# A nanobody against a putative Se/S carrier protein-like domain

The surface our nanobody covers is a patchwork: parts of two helices, the loop that follows one of them, and a stretch near the C-terminus. It belongs to a putative Se/S carrier protein-like domain-containing protein from Bacillota.

Here is the target: MNLDSYYVATFYSTNYALKCEKILKTKNLNIKLIPVPRQVSSNCGLAARFSPECLSIFLDLCKEGTIEVEGVYSVEKDGKSLTFTELDLT

And here is the starting nanobody: EVQLVESGGGLVQPGGSLRLSCVGSGRDFSISSVGWYRQAPGQEPEFLARIFTGGLKLYADSVKGRFTISRDLAKSTVYLQMDYLKPEDTAVYYCNAVFSDTGEAAWGQGTQVTVSS

A model of the two together, with the target as the first chain:
Amino acid sequence: MNLDSYYVATFYSTNYALKCEKILKTKNLNIKLIPVPRQVSSNCGLAARFSPECLSIFLDLCKEGTIEVEGVYSVEKDGKSLTFTELDLT
Amino acid sequence: EVQLVESGGGLVQPGGSLRLSCVGSGRDFSISSVGWYRQAPGQEPEFLARIFTGGLKLYADSVKGRFTISRDLAKSTVYLQMDYLKPEDTAVYYCNAVFSDTGEAAWGQGTQVTVSS
Repeated sequence: MNLDSYYVATFYSTNYALKCEKILKTKNLNIKLIPVPRQVSSNCGLAARFSPECLSIFLDLCKEGTIEVEGVYSVEKDGKSLTFTELDLT
Repeated sequence: EVQLVESGGGLVQPGGSLRLSCVGSGRDFSISSVGWYRQAPGQEPEFLARIFTGGLKLYADSVKGRFTISRDLAKSTVYLQMDYLKPEDTAVYYCNAVFSDTGEAAWGQGTQVTVSS
């Protein structure tokens, strides 16, 4: 049932999200841009969705400064509801 | 051209504190993220902390709760406050800046921190 678990990263602006997508495509990671889920923001914009196996690589890119994010959320499906939990990156 | 200079290292007793500074010159430091790394002899470099251009801070689990990264844009300076220091924290500490407009990175030359009784 963990096939419905994934991560969502948010960005300071659309430009950061597009830069992130460009970088991630050169690294062949299974990460795609989606509209920002309402559960994490009421603002329009782009977020990155990725599967759990990409998390450590994604965080490494953040640590080295290759990509910059506003936040990262774990997403789990609970019945028909989605639960977003912000990761403690601080 | 960007130049980074670390300072604030030195000898301190276990349990003590130090504040490291990373001073940048040559480019607008407000468009960079800045990270701290350390390397002990015979070991690979270890990530410690990074502050993003937008202000988000990242910490390695090994230092979370003891180390604090902060930024003073007016002085083009990023700090690493290190508390409750242990002998295992002995290393050369480096700062790194990554500029958001170009992706260009710069490194300092390092500052030695020695934690010893």

Numbering runs sequentially along each chain, with no antibody scheme. Everything here is computed: a model, rather than an experiment, supplies both the structures and the verdicts.

At the outset, the binder's framework residues Y37 and F47 meet target K63, while CDR2 spreads over target Y12, C62 to G65, E68, V69, L89 and T90. CDR3 reaches target G65 and K19. All mutations are in the binder, and each variant is compared with its parent, the best design so far.

## 1. Positions 52 and 56

We begin in CDR2, with F to T at position 52 and L to F at position 56. The pair is predicted to destabilize the complex severely. In the parent, F52 lies against target C62, E68 and V69, and L56 also touches V69. The variant cannot be placed on the target with confidence. Shrinking the aromatic side chain at 52 may be costly, but the mutations cannot be judged separately.

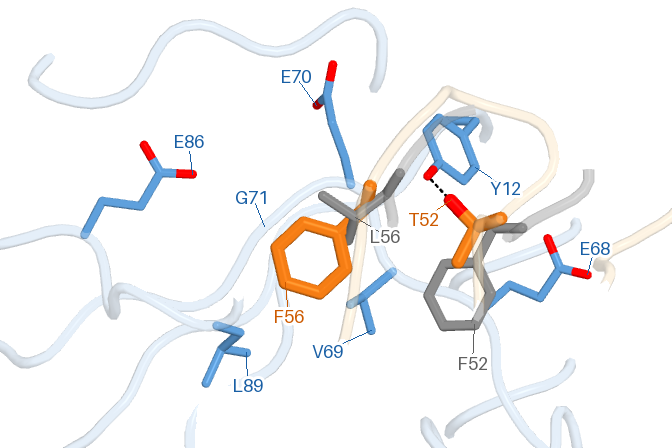
F to T at 52 and L to F at 56 near target Y12, E68 and V69, with old side chains gray, new ones orange and target residues blue. Throughout, dashed lines are the polar contacts of just the one model drawn; the text counts only contacts that most of the models share.

## 2. Positions 56 and 100

Now take L to K at position 56 and, in CDR3, S to W at position 100. Together they are predicted to stabilize the complex. K56 gives up leucine's contact with target V69, keeps the backbone hydrogen bond to Y12, and forms a salt bridge with E86. W100 keeps serine's backbone bond to target K19 and lays its ring against N15, Y16 and K19. Binder T53 also gains a hydrogen bond to target Y16. Either mutation could be responsible, and both go into the new parent.

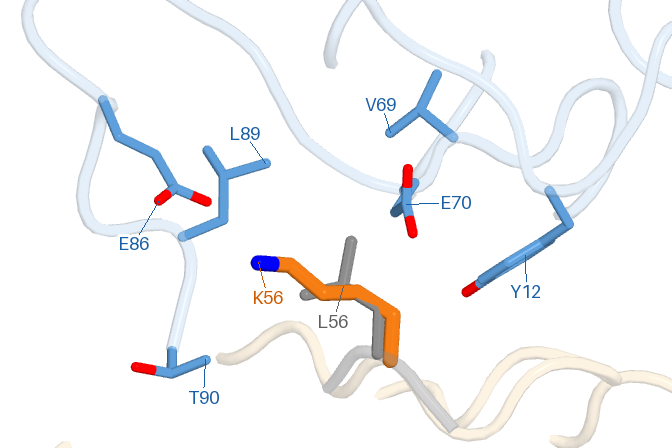
L to K at 56, with target Y12, V69, E70 and E86.

## 3. Position 100

What about W back to S at position 100? This reversal is predicted to destabilize the complex. The backbone bond to target K19 survives, but the packing against N15, Y16 and K19 disappears. That isolates a contribution from tryptophan, probably the helix surface its broad ring buries. We keep W100.

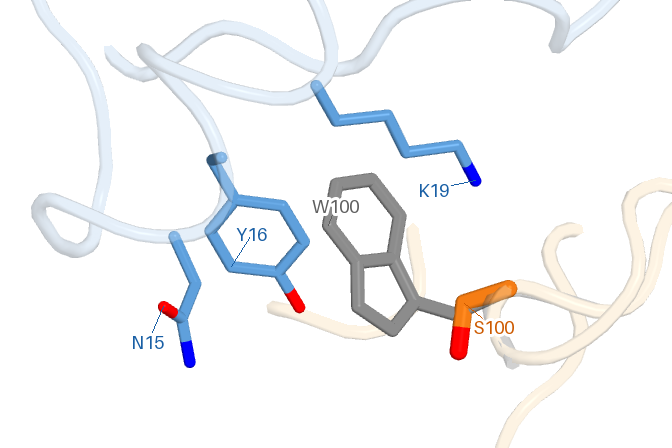
W to S at 100, with target N15, Y16 and K19.

## 4. Positions 53 and 100

Next come T to I at position 53, in CDR2, and W to M at position 100. The prediction is a strongly destabilized complex. Isoleucine still touches target E68 and keeps its backbone bond, but it lacks the hydroxyl that bonds to Y16 and E68. Methionine retains packing only with target Y16. Binder R50, F52 and K56 lose contacts too, so the damage has several possible sources. The parent stands.

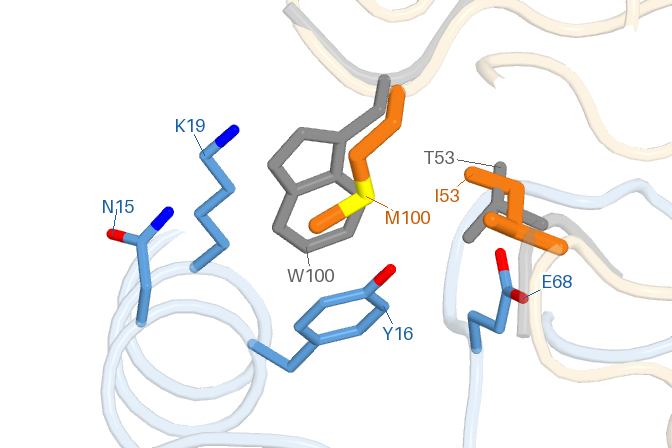
T to I at 53 and W to M at 100, with target N15, Y16, K19 and E68.

## 5. Position 101

Changing D to N at position 101, in CDR3, leaves predicted stability essentially unchanged. Aspartate only grazes target K19, and asparagine makes no lasting contact. The negative charge seems to contribute little, and the mutation is not adopted.

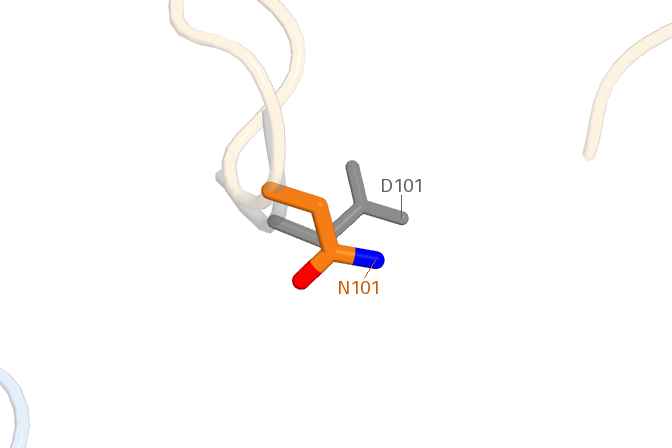
D to N at 101, with no target residue near enough to draw.

## 6. Position 53

Here we have T to N at position 53, which is predicted to destabilize the complex sharply. Asparagine still bonds to target Y16, and its backbone still holds E68. Gone are the side-chain hydrogen bond to E68 and the packing against it. Since isoleucine also lacked that bond, I infer that the site favors threonine's compact shape and precisely placed hydroxyl. T53 stays.

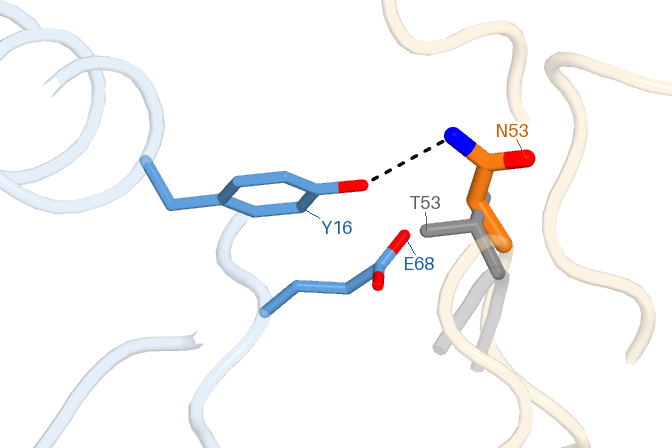
T to N at 53, with target Y16 and E68.

## 7. Position 52

With F to W at position 52, the complex is predicted to be less stable. Tryptophan keeps the packing against target C62, E68 and V69, and adds a hydrogen bond to the C62 backbone. Elsewhere, though, binder K56 loses its bond to target Y12, and binder Y59 lets go of target L89 and T90. The larger ring may push the rest of CDR2 out of position. We retain phenylalanine.

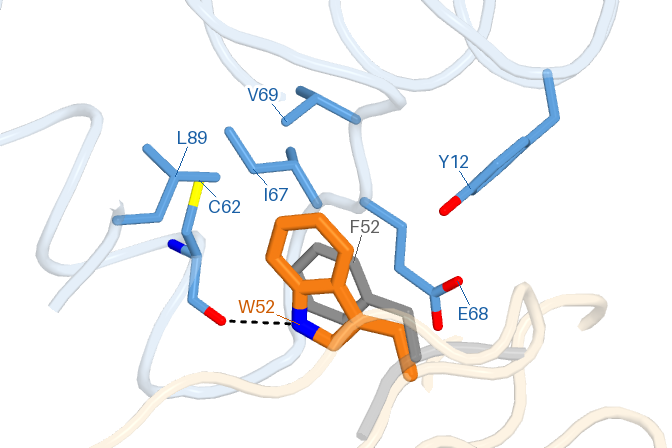
F to W at 52, with target C62, E68 and V69.

## 8. Positions 33 and 56

This variant combines S to L at position 33, in CDR1, with K to R at position 56. It is predicted to destabilize the complex greatly. The parent's S33 just brushes target G65 and E68, while K56 pairs with target E86. No reliable binding arrangement emerges for the variant. Leucine might crowd the loop, or arginine might fit poorly despite keeping the charge. Neither is carried forward.

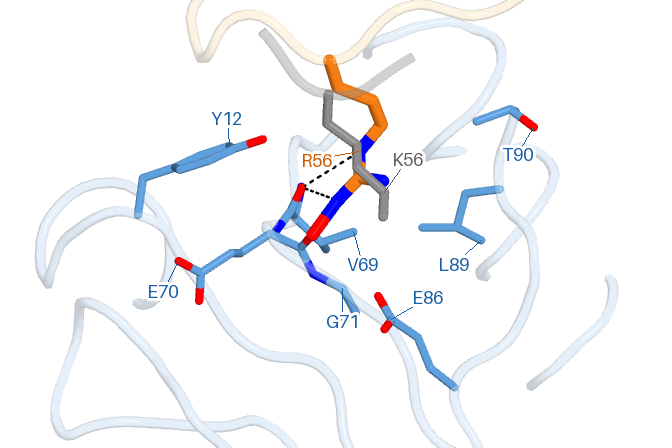
K to R at 56, with target Y12, E70 and E86.

## 9. Position 59

Consider Y to V at position 59, at the end of CDR2. This mutation is predicted to stabilize the complex. Both residues make a backbone-to-backbone hydrogen bond with target L89 and rest against T90. Binder K56 gains contact with target E70, but that also happens in variants that do not improve. The contacts leave the gain unexplained, though valine's preference for an extended backbone could help. V59 joins the parent.

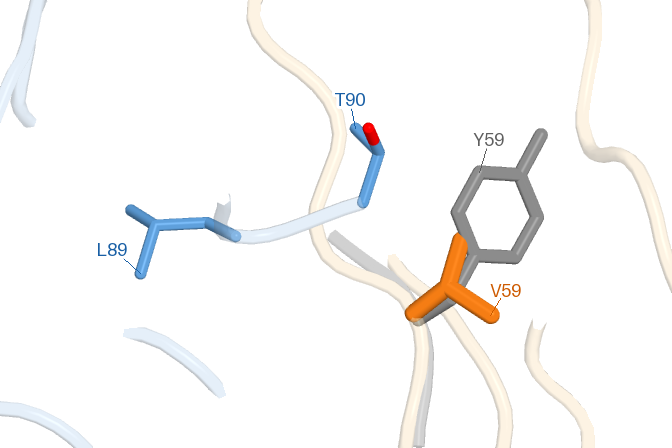
Y to V at 59, with target L89 and T90.

## 10. Positions 56 and 98

Now we pair K to R at position 56 with V to P at position 98, in CDR3. A large destabilization is predicted. The parent's K56 engages target Y12, E70 and E86, and V98 touches G65, but the variant's placement is too uncertain to read. Proline removes a backbone hydrogen-bond donor and could distort CDR3. Arginine has appeared in both of these pairings, never alone, so its guilt is unproven. The parent is unchanged.

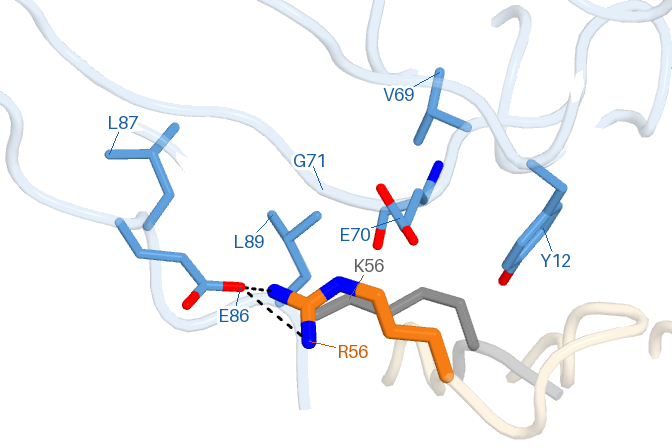
K to R at 56, with target Y12, E70, E86 and L89.

## 11. Positions 50 and 101

R to I at position 50, in CDR2, arrives with D to F at position 101. The complex is predicted to be far less stable. R50 bonds to the backbone of target K63 and lies along K63, E64 and G65, whereas isoleucine only skims them. Binder F52 and V59 also lose contacts. F101, like aspartate, hardly meets target K19. I suspect position 50, though the pair cannot prove it, and we keep neither mutation.

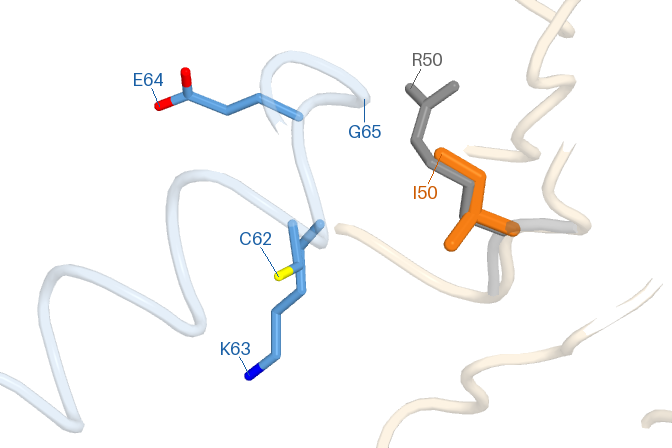
R to I at 50, with target C62, K63, E64 and G65.

## 12. Positions 52 and 53

Take F to R at position 52 together with T to S at position 53. These are predicted to destabilize the complex heavily. In the parent, both residues grip target E68, with F52 also covering C62 and V69. The variant yields no trustworthy pose. One mutation puts a charge in place of a nonpolar ring, and the other removes a methyl group, so either could disturb the fit. Both are dropped.

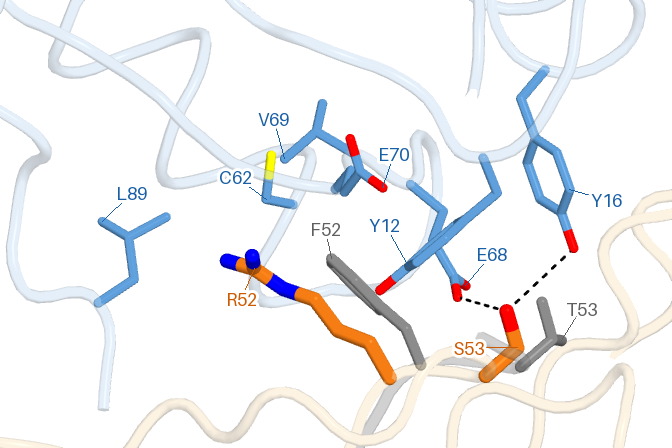
F to R at 52 and T to S at 53, with target Y16, C62, E68 and V69.

## 13. Position 50

On its own, R to T at position 50 is predicted to destabilize the complex drastically. With arginine's contacts to target K63, E64 and G65 at stake, the model no longer settles on a binding mode. Arginine is long and can donate hydrogen bonds to carbonyls exposed at the end of a helix. Threonine and isoleucine probably both lack the reach. R50 remains.

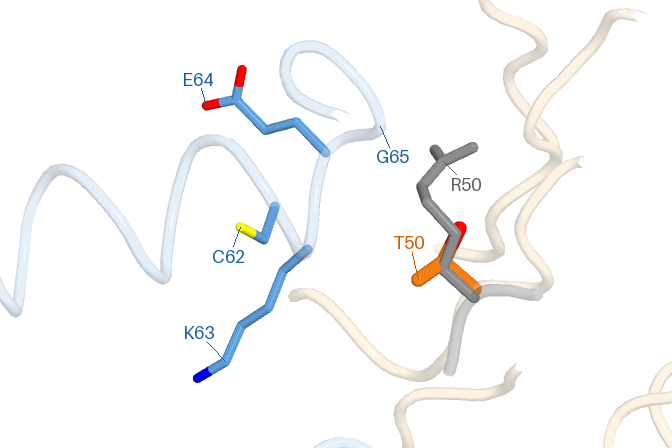
R to T at 50, with target C62, K63, E64 and G65.

## 14. Position 52

Now F to R at position 52 comes alone, and the predicted destabilization is large. The parent's ring sits against target C62, E68 and V69, while the variant finds no convincing placement. Despite the acidic E68, this patch seems to prefer a nonpolar ring of phenylalanine's size. The arginine is enough to cause a large loss, leaving serine at 53 unresolved. We keep F52.

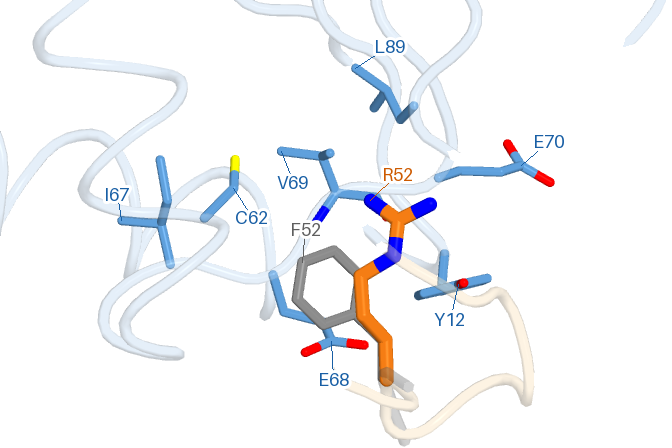
F to R at 52, with target C62, E68, V69 and E70.

## 15. Position 100

We revisit W to S at position 100, now with V59 present. Again, it is predicted to destabilize the complex. Tryptophan here touches target E68 as well as N15, Y16 and K19, while serine keeps only the backbone bond to K19. The ring's value holds in both backgrounds, so it stays.

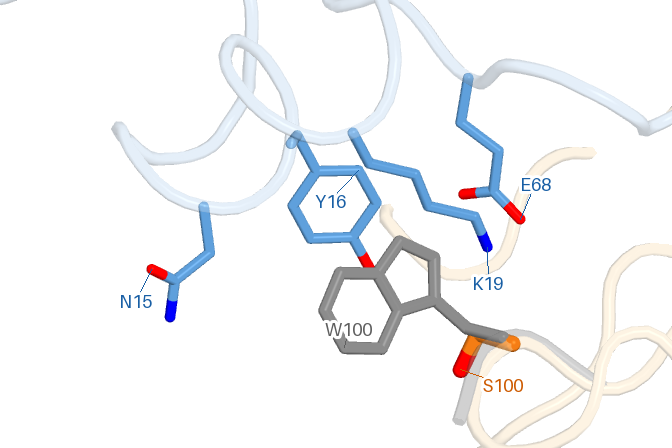
W to S at 100, with target N15, Y16, K19 and E68.

## 16. Position 54

Replacing G with F at position 54, in CDR2, is predicted to stabilize the complex. Glycine scarcely meets target Y12 and E68, but phenylalanine nestles against Y12, Y16 and E70. Binder K56 trades its bonds to target Y12 and E86 for one to the E70 backbone, and binder K64 gains a salt bridge with target D88. The new aromatic packing plausibly drives the gain, and the E86 bridge appears dispensable here. This variant becomes the parent.

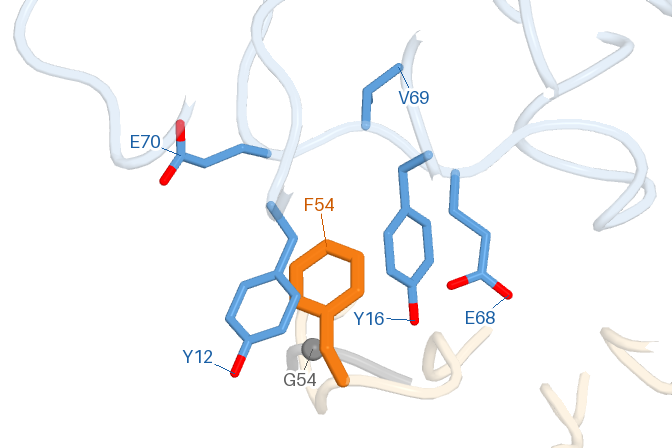
G to F at 54, with target Y12, Y16, E68 and E70.

## 17. Position 57

For K to T at position 57, in CDR2, predicted stability is about the same. Both residues make only glancing contact with target L89 and T90, so this side chain probably matters little. We leave lysine in place.

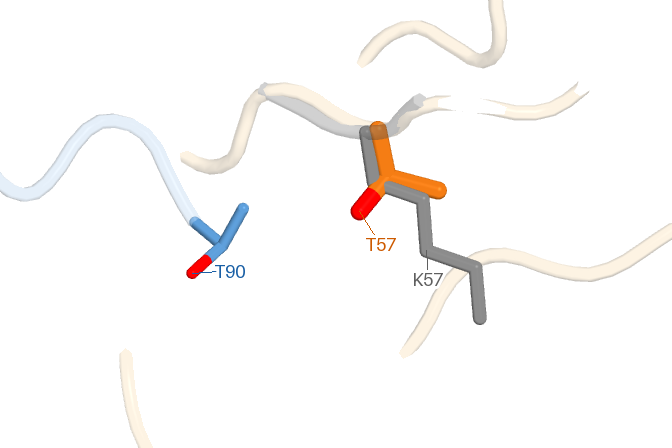
K to T at 57, with target T90.

## 18. Positions 57 and 105

Combining K to T at position 57 with A to S at position 105, in CDR3, has no appreciable predicted effect. Position 57 remains peripheral, and neither residue at 105 holds a contact with the target. Binder K64 loses its salt bridge to target D88 at no evident cost. The parent is retained.

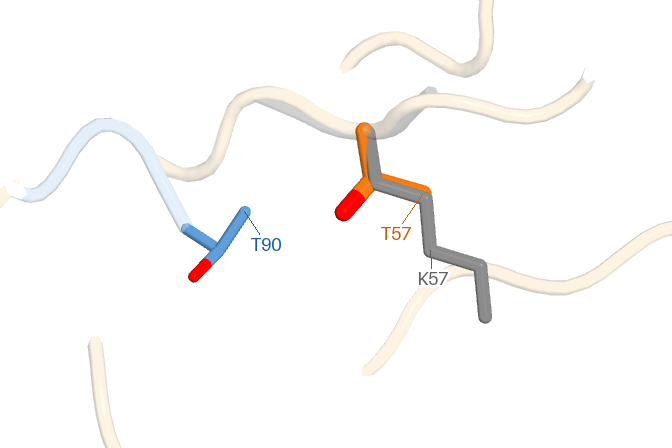
K to T at 57, with target T90.

## 19. Position 105

By itself, A to S at position 105 is predicted neither to stabilize nor to destabilize the complex. Neither side chain steadily engages the target, so the added hydroxyl apparently has no partner there. Alanine stays.

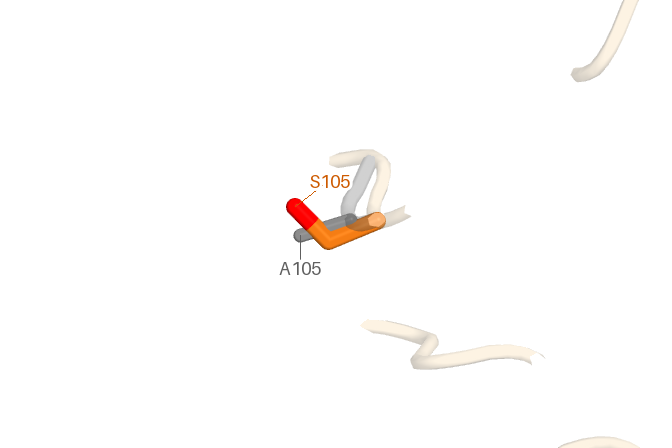
A to S at 105, with no target residue near enough to draw.

## What this target wants

The best design is variant 16, carrying G to F at position 54, L to K at position 56, Y to V at position 59 and S to W at position 100. Its interface is modelled with confidence, and the complex is predicted to be far more stable than at the start.

Its sequence is: EVQLVESGGGLVQPGGSLRLSCVGSGRDFSISSVGWYRQAPGQEPEFLARIFTFGKKLVADSVKGRFTISRDLAKSTVYLQMDYLKPEDTAVYYCNAVFWDTGEAAWGQGTQVTVSS

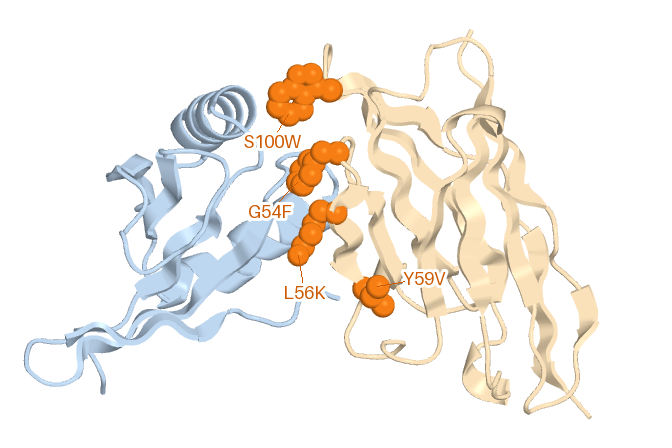
The final complex, with the target pale blue, the binder pale orange and the side chains that differ from the start as orange spheres.

The predictions favor a closely fitted CDR2: a long hydrogen-bond donor, R50, at the target's K63 and E64 backbone, a nonpolar ring, F52, over C62 and V69, and a compact hydroxyl side chain, T53, between Y16 and E68. They also favor aromatic cover, with F54 against target Y12, Y16 and E70, and W100 against N15, Y16 and K19.

At binder position 59, valine is preferred to tyrosine beside target L89 and T90. Binder K56 lies against target E70, though its own benefit is never isolated. Binder Y37, F47, L58 and K64 complete the interface but go untested, while the conservative or peripheral swaps at 57, 101 and 105 make little difference alone.

The predictions argue against shortening R50, enlarging or charging F52, replacing T53 with asparagine, and shrinking W100. Treat arginine at 56 with caution, too. On this surface, preserving the snug center and covering the neighboring tyrosines appears to count for more than any one peripheral salt bridge.